Researcher: The binder covers a patch of helix, strand and loop on the target, a eukaryotic DUF4291 domain-containing protein.

The target sequence is LSAEYDDEGVWVYQAYNEGIADWAVEHGTLGGPLFNTTRMTWIKPSFAWMLYRCGYSAKHGQERVLKLKLPHSEVASLLEACACTHGGGGSKGRVQWDPARCLYSSEGKGKSTEPRKMLRERAIQIGLSRELSERFARSILAVVDVSALARRV

The starting minibinder is MRKLSRRERRRRGLAMIYDLLFNPNKYIDRAERLLRQGKNPRSYGYIRIEGTDKVKRVGSAEPFNDRNMLKLIVKLLLKWAGKDVDEVTID

The two are predicted to dock like this:
Amino acid sequence: LSAEYDDEGVWVYQAYNEGIADWAVEHGTLGGPLFNTTRMTWIKPSFAWMLYRCGYSAKHGQERVLKLKLPHSEVASLLEACACTHGGGGSKGRVQWDPARCLYSSEGKGKSTEPRKMLRERAIQIGLSRELSERFARSILAVVDVSALARRV
Amino acid sequence: MRKLSRRERRRRGLAMIYDLLFNPNKYIDRAERLLRQGKNPRSYGYIRIEGTDKVKRVGSAEPFNDRNMLKLIVKLLLKWAGKDVDEVTID
């Protein structure tokens, strides 16, 4: 699995409900009246992992998938916060490497929502508590709606 | 060896950094494969941790594991971004 990035930043994925996604696409960032940072947010650089976690767009409140660009310095800042918060509940951030998943079902492309095959490789998730989630939202350089692509896999 | 432009060196640096972050098993597995093949991991930037079959990156004082890999990645990204590494607080 390769990261998608350029000289300005790296892309990560997150799933949202329709209202949050519509606002974000319109404004080119995260925010608006429906946006809520009181719960931990898990951002994911792997598209296949994102789809696994959102039930391939079938989970309530996770029907839309956004591709969000972060500056490299913000990625470093978020990861630093994760590295400095050990073992405690209420930590500002967490990093988790889980088994990666295939993008497509074993039957090829389809509309199945069944979990795809587990891979030997890892997929990273970066968990952001309130403070970090607010920073993340303010740091977004670009928003791309990939919901239609997510539904075709 | 040919001299690379500053832009190309920076792109290669990012590629290495994010490969570490997104594909950690690739690097762990590579070092362990070299040991099984009887090859010297030091030639590939690793050294054996005494008393184990595990390795670490050359120049690291700590074992090559998820936490220490994360610390390395943060330092590399901040350095790539032009920040003083000594100003970074990493456990």
């Amino acid at each position: 699995l390769s990261a998608e990035y350029d000289d300005e930043g790296v892309w990560v994925y997150q799933a949202y409900n329709e209202g949050i996604a519509d606002w974000a696409v319109e404004h080119g960032t995260l925010g608006g009246p429906l946006f809520n940072t009181t719960r931990m947010t898990w951002i994911k650089p792997s598209f296949a992992w994102m789809l696994y976690r959102c039930g391939y767009s079938a989970k309530h409140g996770q029907e839309r998938v956004l591709k969000l660009k972060l500056p490299h310095s913000e990625v470093a800042s978020l990861l630093e916060a994760c590295a400095c918060t050990h073992g405690g509940g209420g930590s500002k951030g967490r990093v988790q490497w889980d088994p990666a998943r295939c993008l497509y079902s074993s039957e090829g492309k389809g509309k199945s929502t069944e979990p795809r095959k587990m891979l030997r490789e890892r997929a990273i998730q970066i968990g952001l508590s309130r403070e970090l989630s607010e920073r993340f939202a303010r740091s977004i350089l670009a928003v791309v709606d990939v919901s239609a692509l997510a539904r075709r896999v | 060896m040919r001299k690379l432009s500053r832009r190309e060196r920076r792109r290669r640096g990012l590629a290495m950094i994010y490969d570490l972050l997104f594909n950690p098993n690739k690097y762990i597995d590579r070092a362990e494969r070299l040991l099984r093949q009887g090859k010297n991991p030091r030639s590939y930037g690793y050294i054996r941790i005494e008393g184990t079959d595990k390795v670490k990156r050359v120049g690291s004082a700590e074992p090559f594991n998820d936490r220490n890999m994360l610390k390395l990645i943060v330092k590399l990204l901040l350095k790539w971004a032009g920040k003083d590494v000594d100003e970074v607080t990493i456990d």

How do they meet?

Modeller: The binder's first helix lies against the target's Y5, H72 and I124, its second touches the target's W97, and its third runs along the target's helix from H72 to A83. All structures and outcomes here are computed, not measured. Each trial mutates the binder and is compared with the reference, the best design so far.

Researcher: Predict the consequence of A15G+Y18D for target engagement.

Modeller: Probably much weaker engagement, with no reliable pose predicted. In the first helix, Y18 rests on the target's Y5, V10 and H72 and hydrogen-bonds to H72, while A15 grazes Y5. Aspartate puts a charge in place of that ring, and glycine tends to loosen helices, so either could contribute.

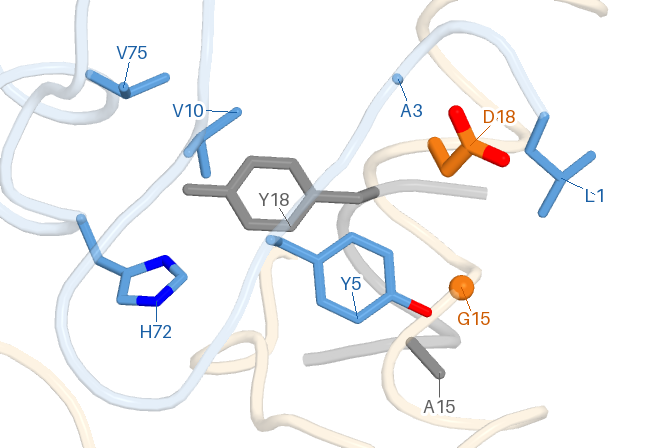
Y18D and A15G near the target's Y5, V10 and H72, with old side chains gray, new ones orange and target residues blue. Dashes in these pictures mark polar contacts in a single prediction; the text counts only contacts that most of the models share.

Researcher: How would N25D+R67E change engagement?

Modeller: It is predicted to strengthen it, and this becomes the reference. In the second helix, N25 hydrogen-bonds to the backbone of the target's R120, whereas D25 forms a salt bridge with the target's R122. In the third, R67 has no lasting contact, but E67 touches and hydrogen-bonds to the target's H86. Acidic groups seem to suit this area, though the credit can't be divided.

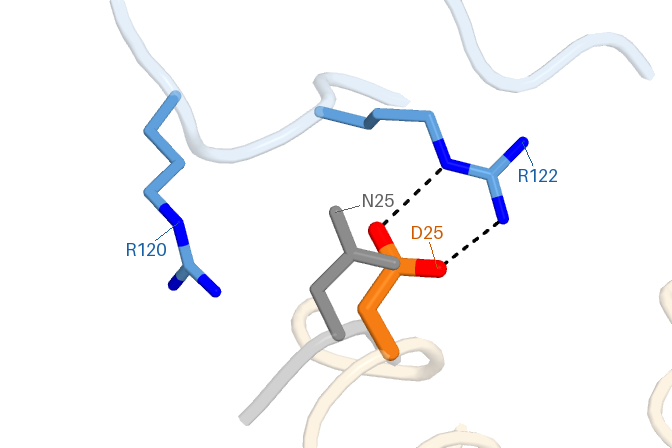
N25D with the target's R120 and R122.

Researcher: Does D66E make a better or a worse binder?

Modeller: A better one, by prediction, so E66 is carried forward. Both residues at this third-helix position lie against the target's W97 and pair with its R122. The longer glutamate may reach more comfortably, but the unchanged contacts don't explain the gain.

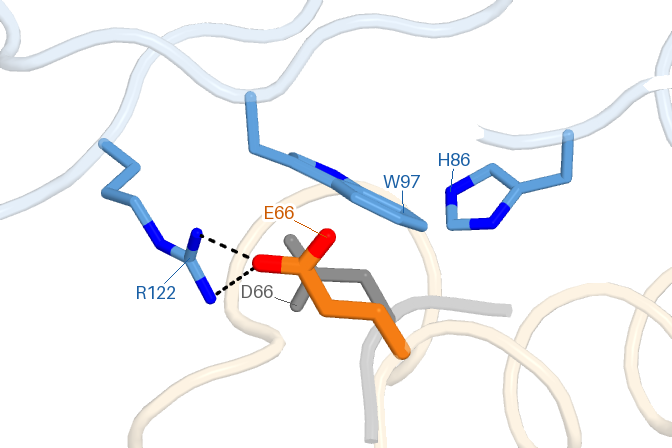
D66E with the target's H86, W97 and R122.

Researcher: How does R7Q+E66F+L77F stack up against the reference?

Modeller: Behind it in predicted binding. Q7, in the first helix, gives up the salt bridge to the target's D7. F66 touches the target's W97 and R122 but cannot pair charges. F77, in the third helix, adds the target's L79 to the leucine's contacts with H72, V75 and A76. The extra packing may not repay the lost charge pairs.

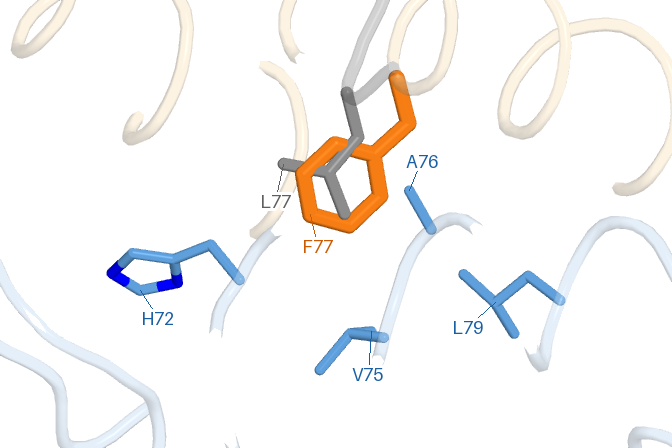
L77F with the target's H72, V75, A76 and L79.

Researcher: Give me a call on E66L: keep, cut or indifferent?

Modeller: Cut; predicted binding worsens. Leucine still lies on the target's W97 but loses the salt bridge to its R122. I infer that an acidic side chain suits the neighbourhood of that arginine better than a purely hydrophobic one.

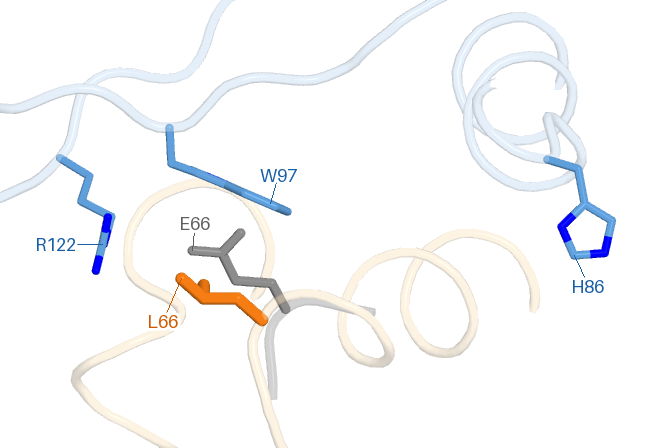
E66L with the target's H86, W97 and R122.

Researcher: What's I49L likely to do to binding?

Modeller: Likely nothing, so the reference stays. Position 49 is in the binder's first strand, where neither of these similar side chains makes steady contact with the target.

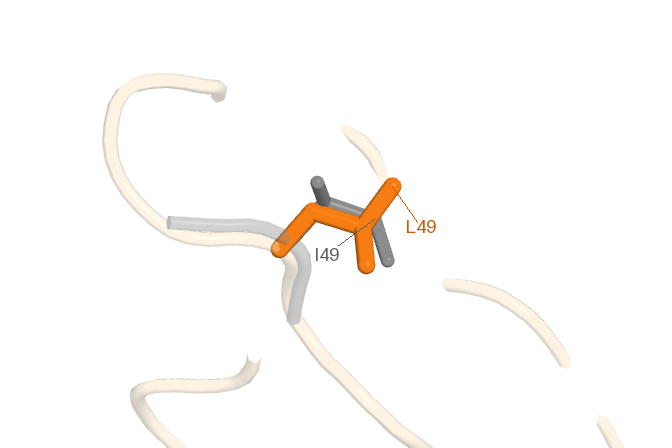
I49L, with no target residue close enough to draw.

Researcher: What do you predict for A15S+W80Y+A81I?

Modeller: Probably no change in engagement. S15 sits more firmly on the target's Y5 than alanine does. In the third helix, Y80 trades packing on the target's H72 for a hydrogen bond to its D7, and I81 reaches the target's H72 as well as S73. The binder's E66 loses its salt bridge, so gains and losses may cancel.

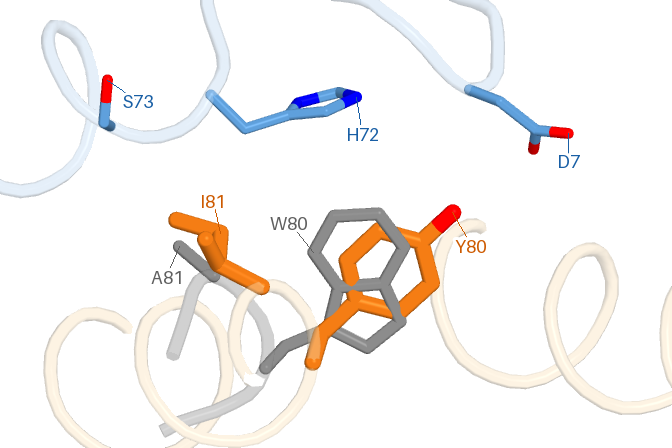
A81I and W80Y with the target's D7, H72 and S73.

Researcher: How would Y18W+L21Y affect engagement?

Modeller: It weakens it greatly in the model. W18 keeps the hydrogen bond to the target's H72 and adds contact with its V10 and V75. Y21, also in the first helix, stays on the target's L79 and I124 and reaches P45 and I126, but loses the backbone hydrogen bond to W97. The larger rings may fit poorly despite touching more.

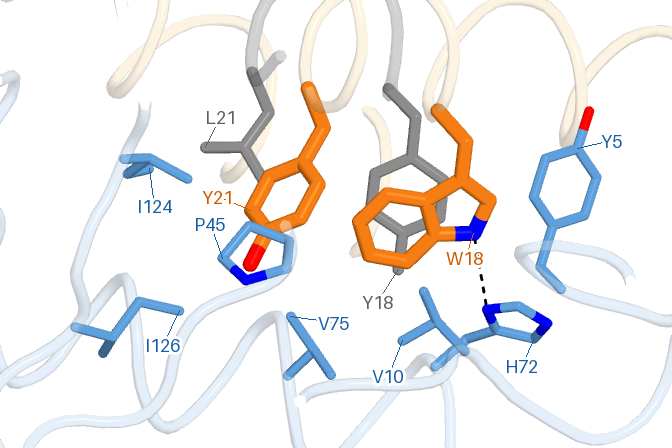
Y18W and L21Y with the target's Y5, V10, P45, H72, V75, I124 and I126.

Researcher: Is the binder better or worse with E62N?

Modeller: Neither; predicted binding stays comparable. This loop position has no steady target contact before or after. A few contacts lapse elsewhere, including the binder's E66 pairing with the target's R122, which suggests that the bridge itself is not essential.

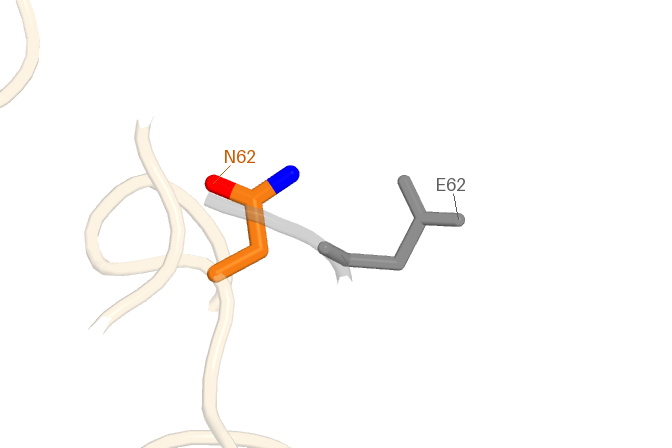
E62N, with the old binder laid onto the new pose and no target residue close enough to draw.

Researcher: Where does L14A stand against the reference?

Modeller: Behind it, as modelled. L14, in the first helix, spans the target's Y5 and H72, while alanine reaches only Y5. The shorter side chain probably leaves a gap between those rings.

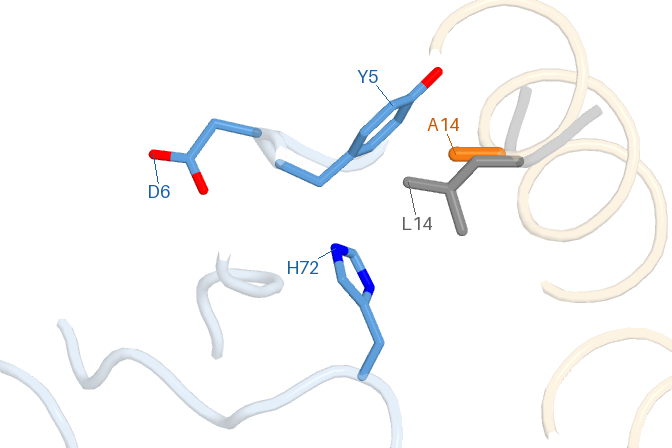
L14A with the target's Y5, D6 and H72.

Researcher: Keep, cut or indifferent on Y18W alone?

Modeller: Cut; predicted binding worsens sharply, so this mutation is damaging even without L21Y. Tryptophan retains the tyrosine's packing on the target's Y5 and H72 and the hydrogen bond to H72, and adds V10 and V75. Those contacts don't account for the drop, though the site may be particular about ring size and shape.

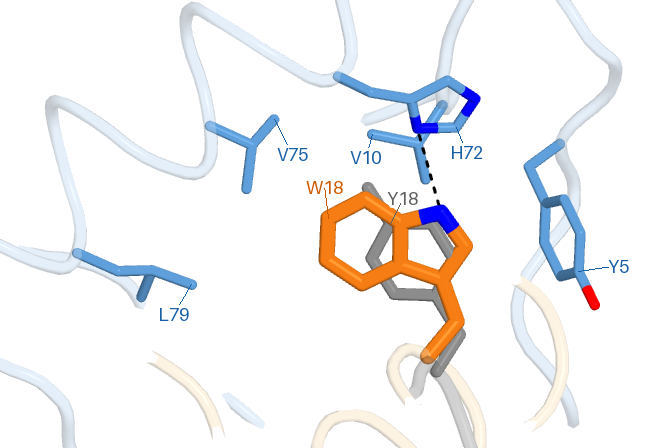
Y18W with the target's Y5, V10, H72, V75 and L79.

Researcher: What's E67L+L70Q+W80R likely to do?

Modeller: Likely diminish binding greatly, and the modelled pose shifts. Position 67 has no steady contact in either design here. L70, in the third helix, sits on the target's hydrophobic L79, A83 and V95, and polar glutamine loses that hold. R80 leaves the target's H72 for W97, close to the like charge of R122. Lost packing and repulsion could both contribute.

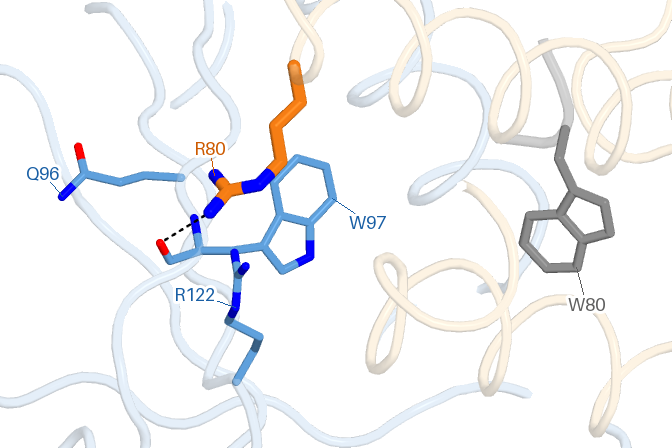
W80R with the target's Q96, W97 and R122, the old binder laid onto the new pose.

Researcher: Predict the effect of A15S+W80Y.

Modeller: Probably unchanged engagement. S15 only brushes the target's Y5, as alanine does. Y80 stays on the target's H72 and adds a hydrogen bond to its D7. Tyrosine seems an adequate substitute for tryptophan here, but the added bond brings no evident net gain.

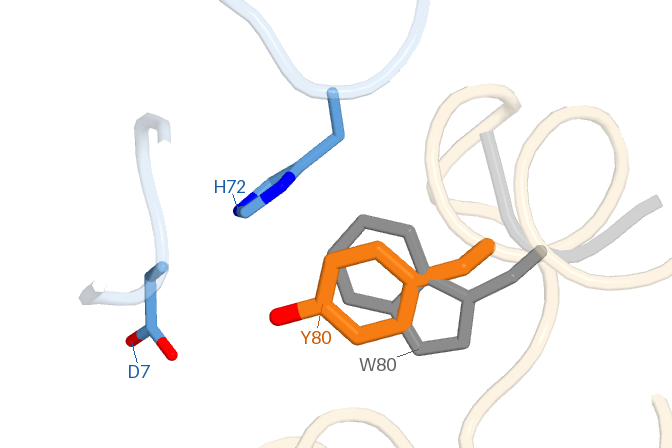
W80Y with the target's D7 and H72.

Researcher: How would L14F+L77M alter engagement?

Modeller: It is expected to weaken it severely. F14 touches the target's Y5 and H72, just as leucine does. M77 keeps the target's V75 and A76 but loses H72. These modest changes hardly explain so large a fall. A rigid ring at 14 might crowd the site, but neither mutation is isolated.

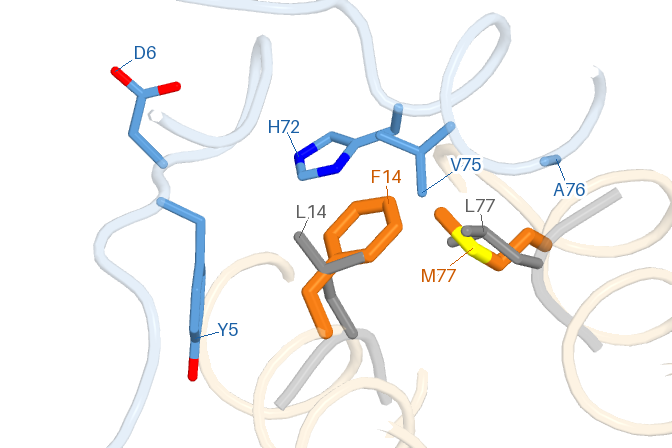
L77M and L14F with the target's Y5, D6, H72, V75 and A76.

Researcher: Would R7I+L78F give a better or a worse binder?

Modeller: Neither, according to the prediction. I7 loses the salt bridge to the target's D7, although the binder's R11 now packs there. F78, in the third helix, extends from the target's A76 to its S77 and E80. The changes may offset each other, or both positions may be tolerant.

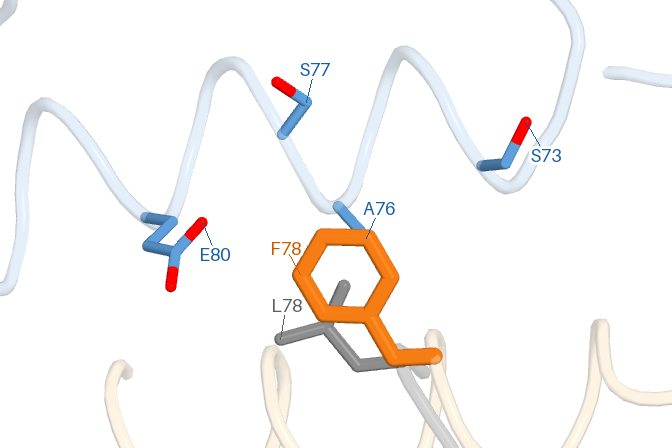
L78F with the target's S73, A76, S77 and E80.

Researcher: How does Y18G+E66Q+L70M compare with the reference?

Modeller: Far behind it in predicted binding. G18 loses the target's H72 and scarcely reaches Y5. Q66 stays on the target's W97 without the salt bridge to R122, and M70 trades the target's A83 for W97. I suspect the missing tyrosine most, since every variant replacing it so far fares badly, but the other mutations may contribute.

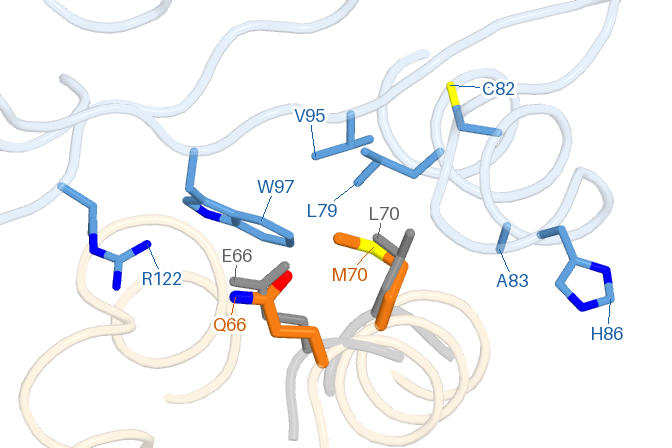
L70M and E66Q with the target's L79, C82, A83, H86, V95, W97 and R122.

Researcher: What's your call on L14Q+E32R+W80Y?

Modeller: Cut; computed binding worsens. Q14 stays on the target's Y5 but exchanges packing on H72 for a hydrogen bond. Position 32, in the second helix, has no steady target contact either way, and Y80 loses its hold on the target's H72. Since W80Y is tolerated in earlier combinations, the polar residue at 14 is a plausible cause.

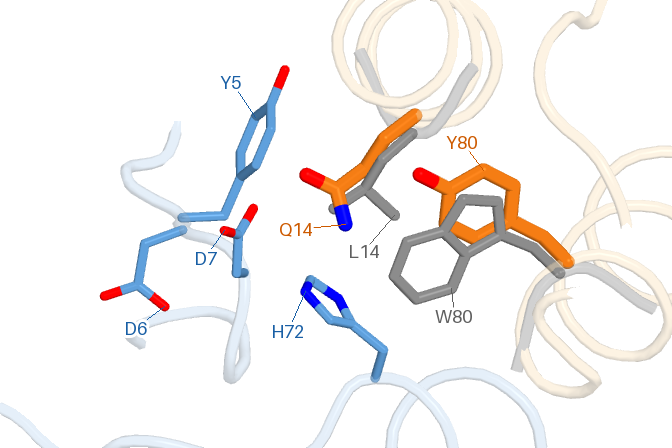
L14Q and W80Y with the target's Y5, D6, D7 and H72.

Researcher: What's R33K+E62N+M69R likely to do to binding?

Modeller: Likely enhance it, and this becomes the reference. Positions 33, in the second helix, and 62 stay clear of the target. In the third helix, R69 grazes the target's W97, where methionine has no steady contact. The binder's L70, V74 and W80 gain the target's C82, A76 and D7, respectively, while other contacts lapse, including the binder's E66 salt bridge. E62N alone is neutral, but the contacts don't identify the source of the gain.

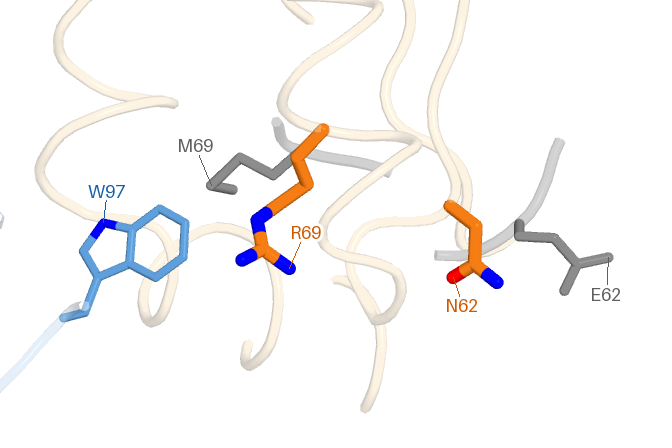
M69R and E62N with the target's W97.

Researcher: Which design is best overall?

Modeller: That last one, carrying N25D+R33K+E62N+D66E+R67E+M69R. It is predicted to bind far better than the start, with a confidently modelled interface.

Its sequence is MRKLSRRERRRRGLAMIYDLLFNPDKYIDRAEKLLRQGKNPRSYGYIRIEGTDKVKRVGSANPFNEENRLKLIVKLLLKWAGKDVDEVTID

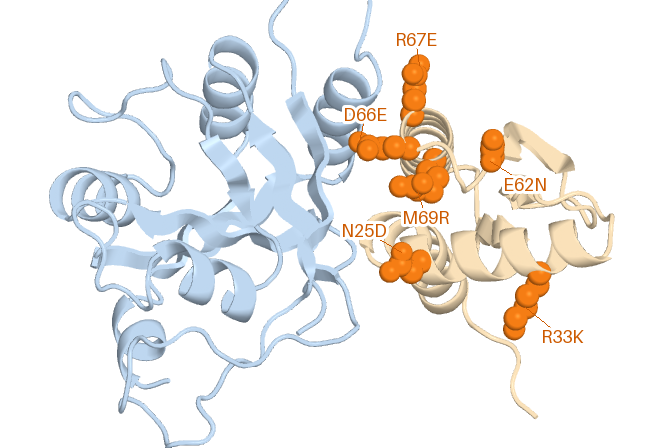
The whole final complex, with the target pale blue, the binder pale orange and side chains that differ from the start as orange spheres.

Researcher: What does this target want from a binder?

Modeller: The predictions favor tyrosine at binder position 18 and leucine at 14, against the target's Y5 and H72. They favor retaining the binder's hydrophobic L21 and F22 by the target's I124, and L70, V74 and L77 along the target's helix, though these are never changed singly. Near the target's R122 they favor acidic residues, aspartate at 25 and glutamate at 66. Binder position 80 accepts tryptophan or tyrosine, while 49 and 62 tolerate the substitutions tried.

They argue against enlarging Y18, shortening L14 or making 66 hydrophobic. Less certainly, because the evidence comes from combinations, they disfavor glycine or aspartate at 18, an aromatic or polar residue at 14, glutamine at 70 and arginine at 80. Matching shape and charge appears to matter more than simply touching more of the target.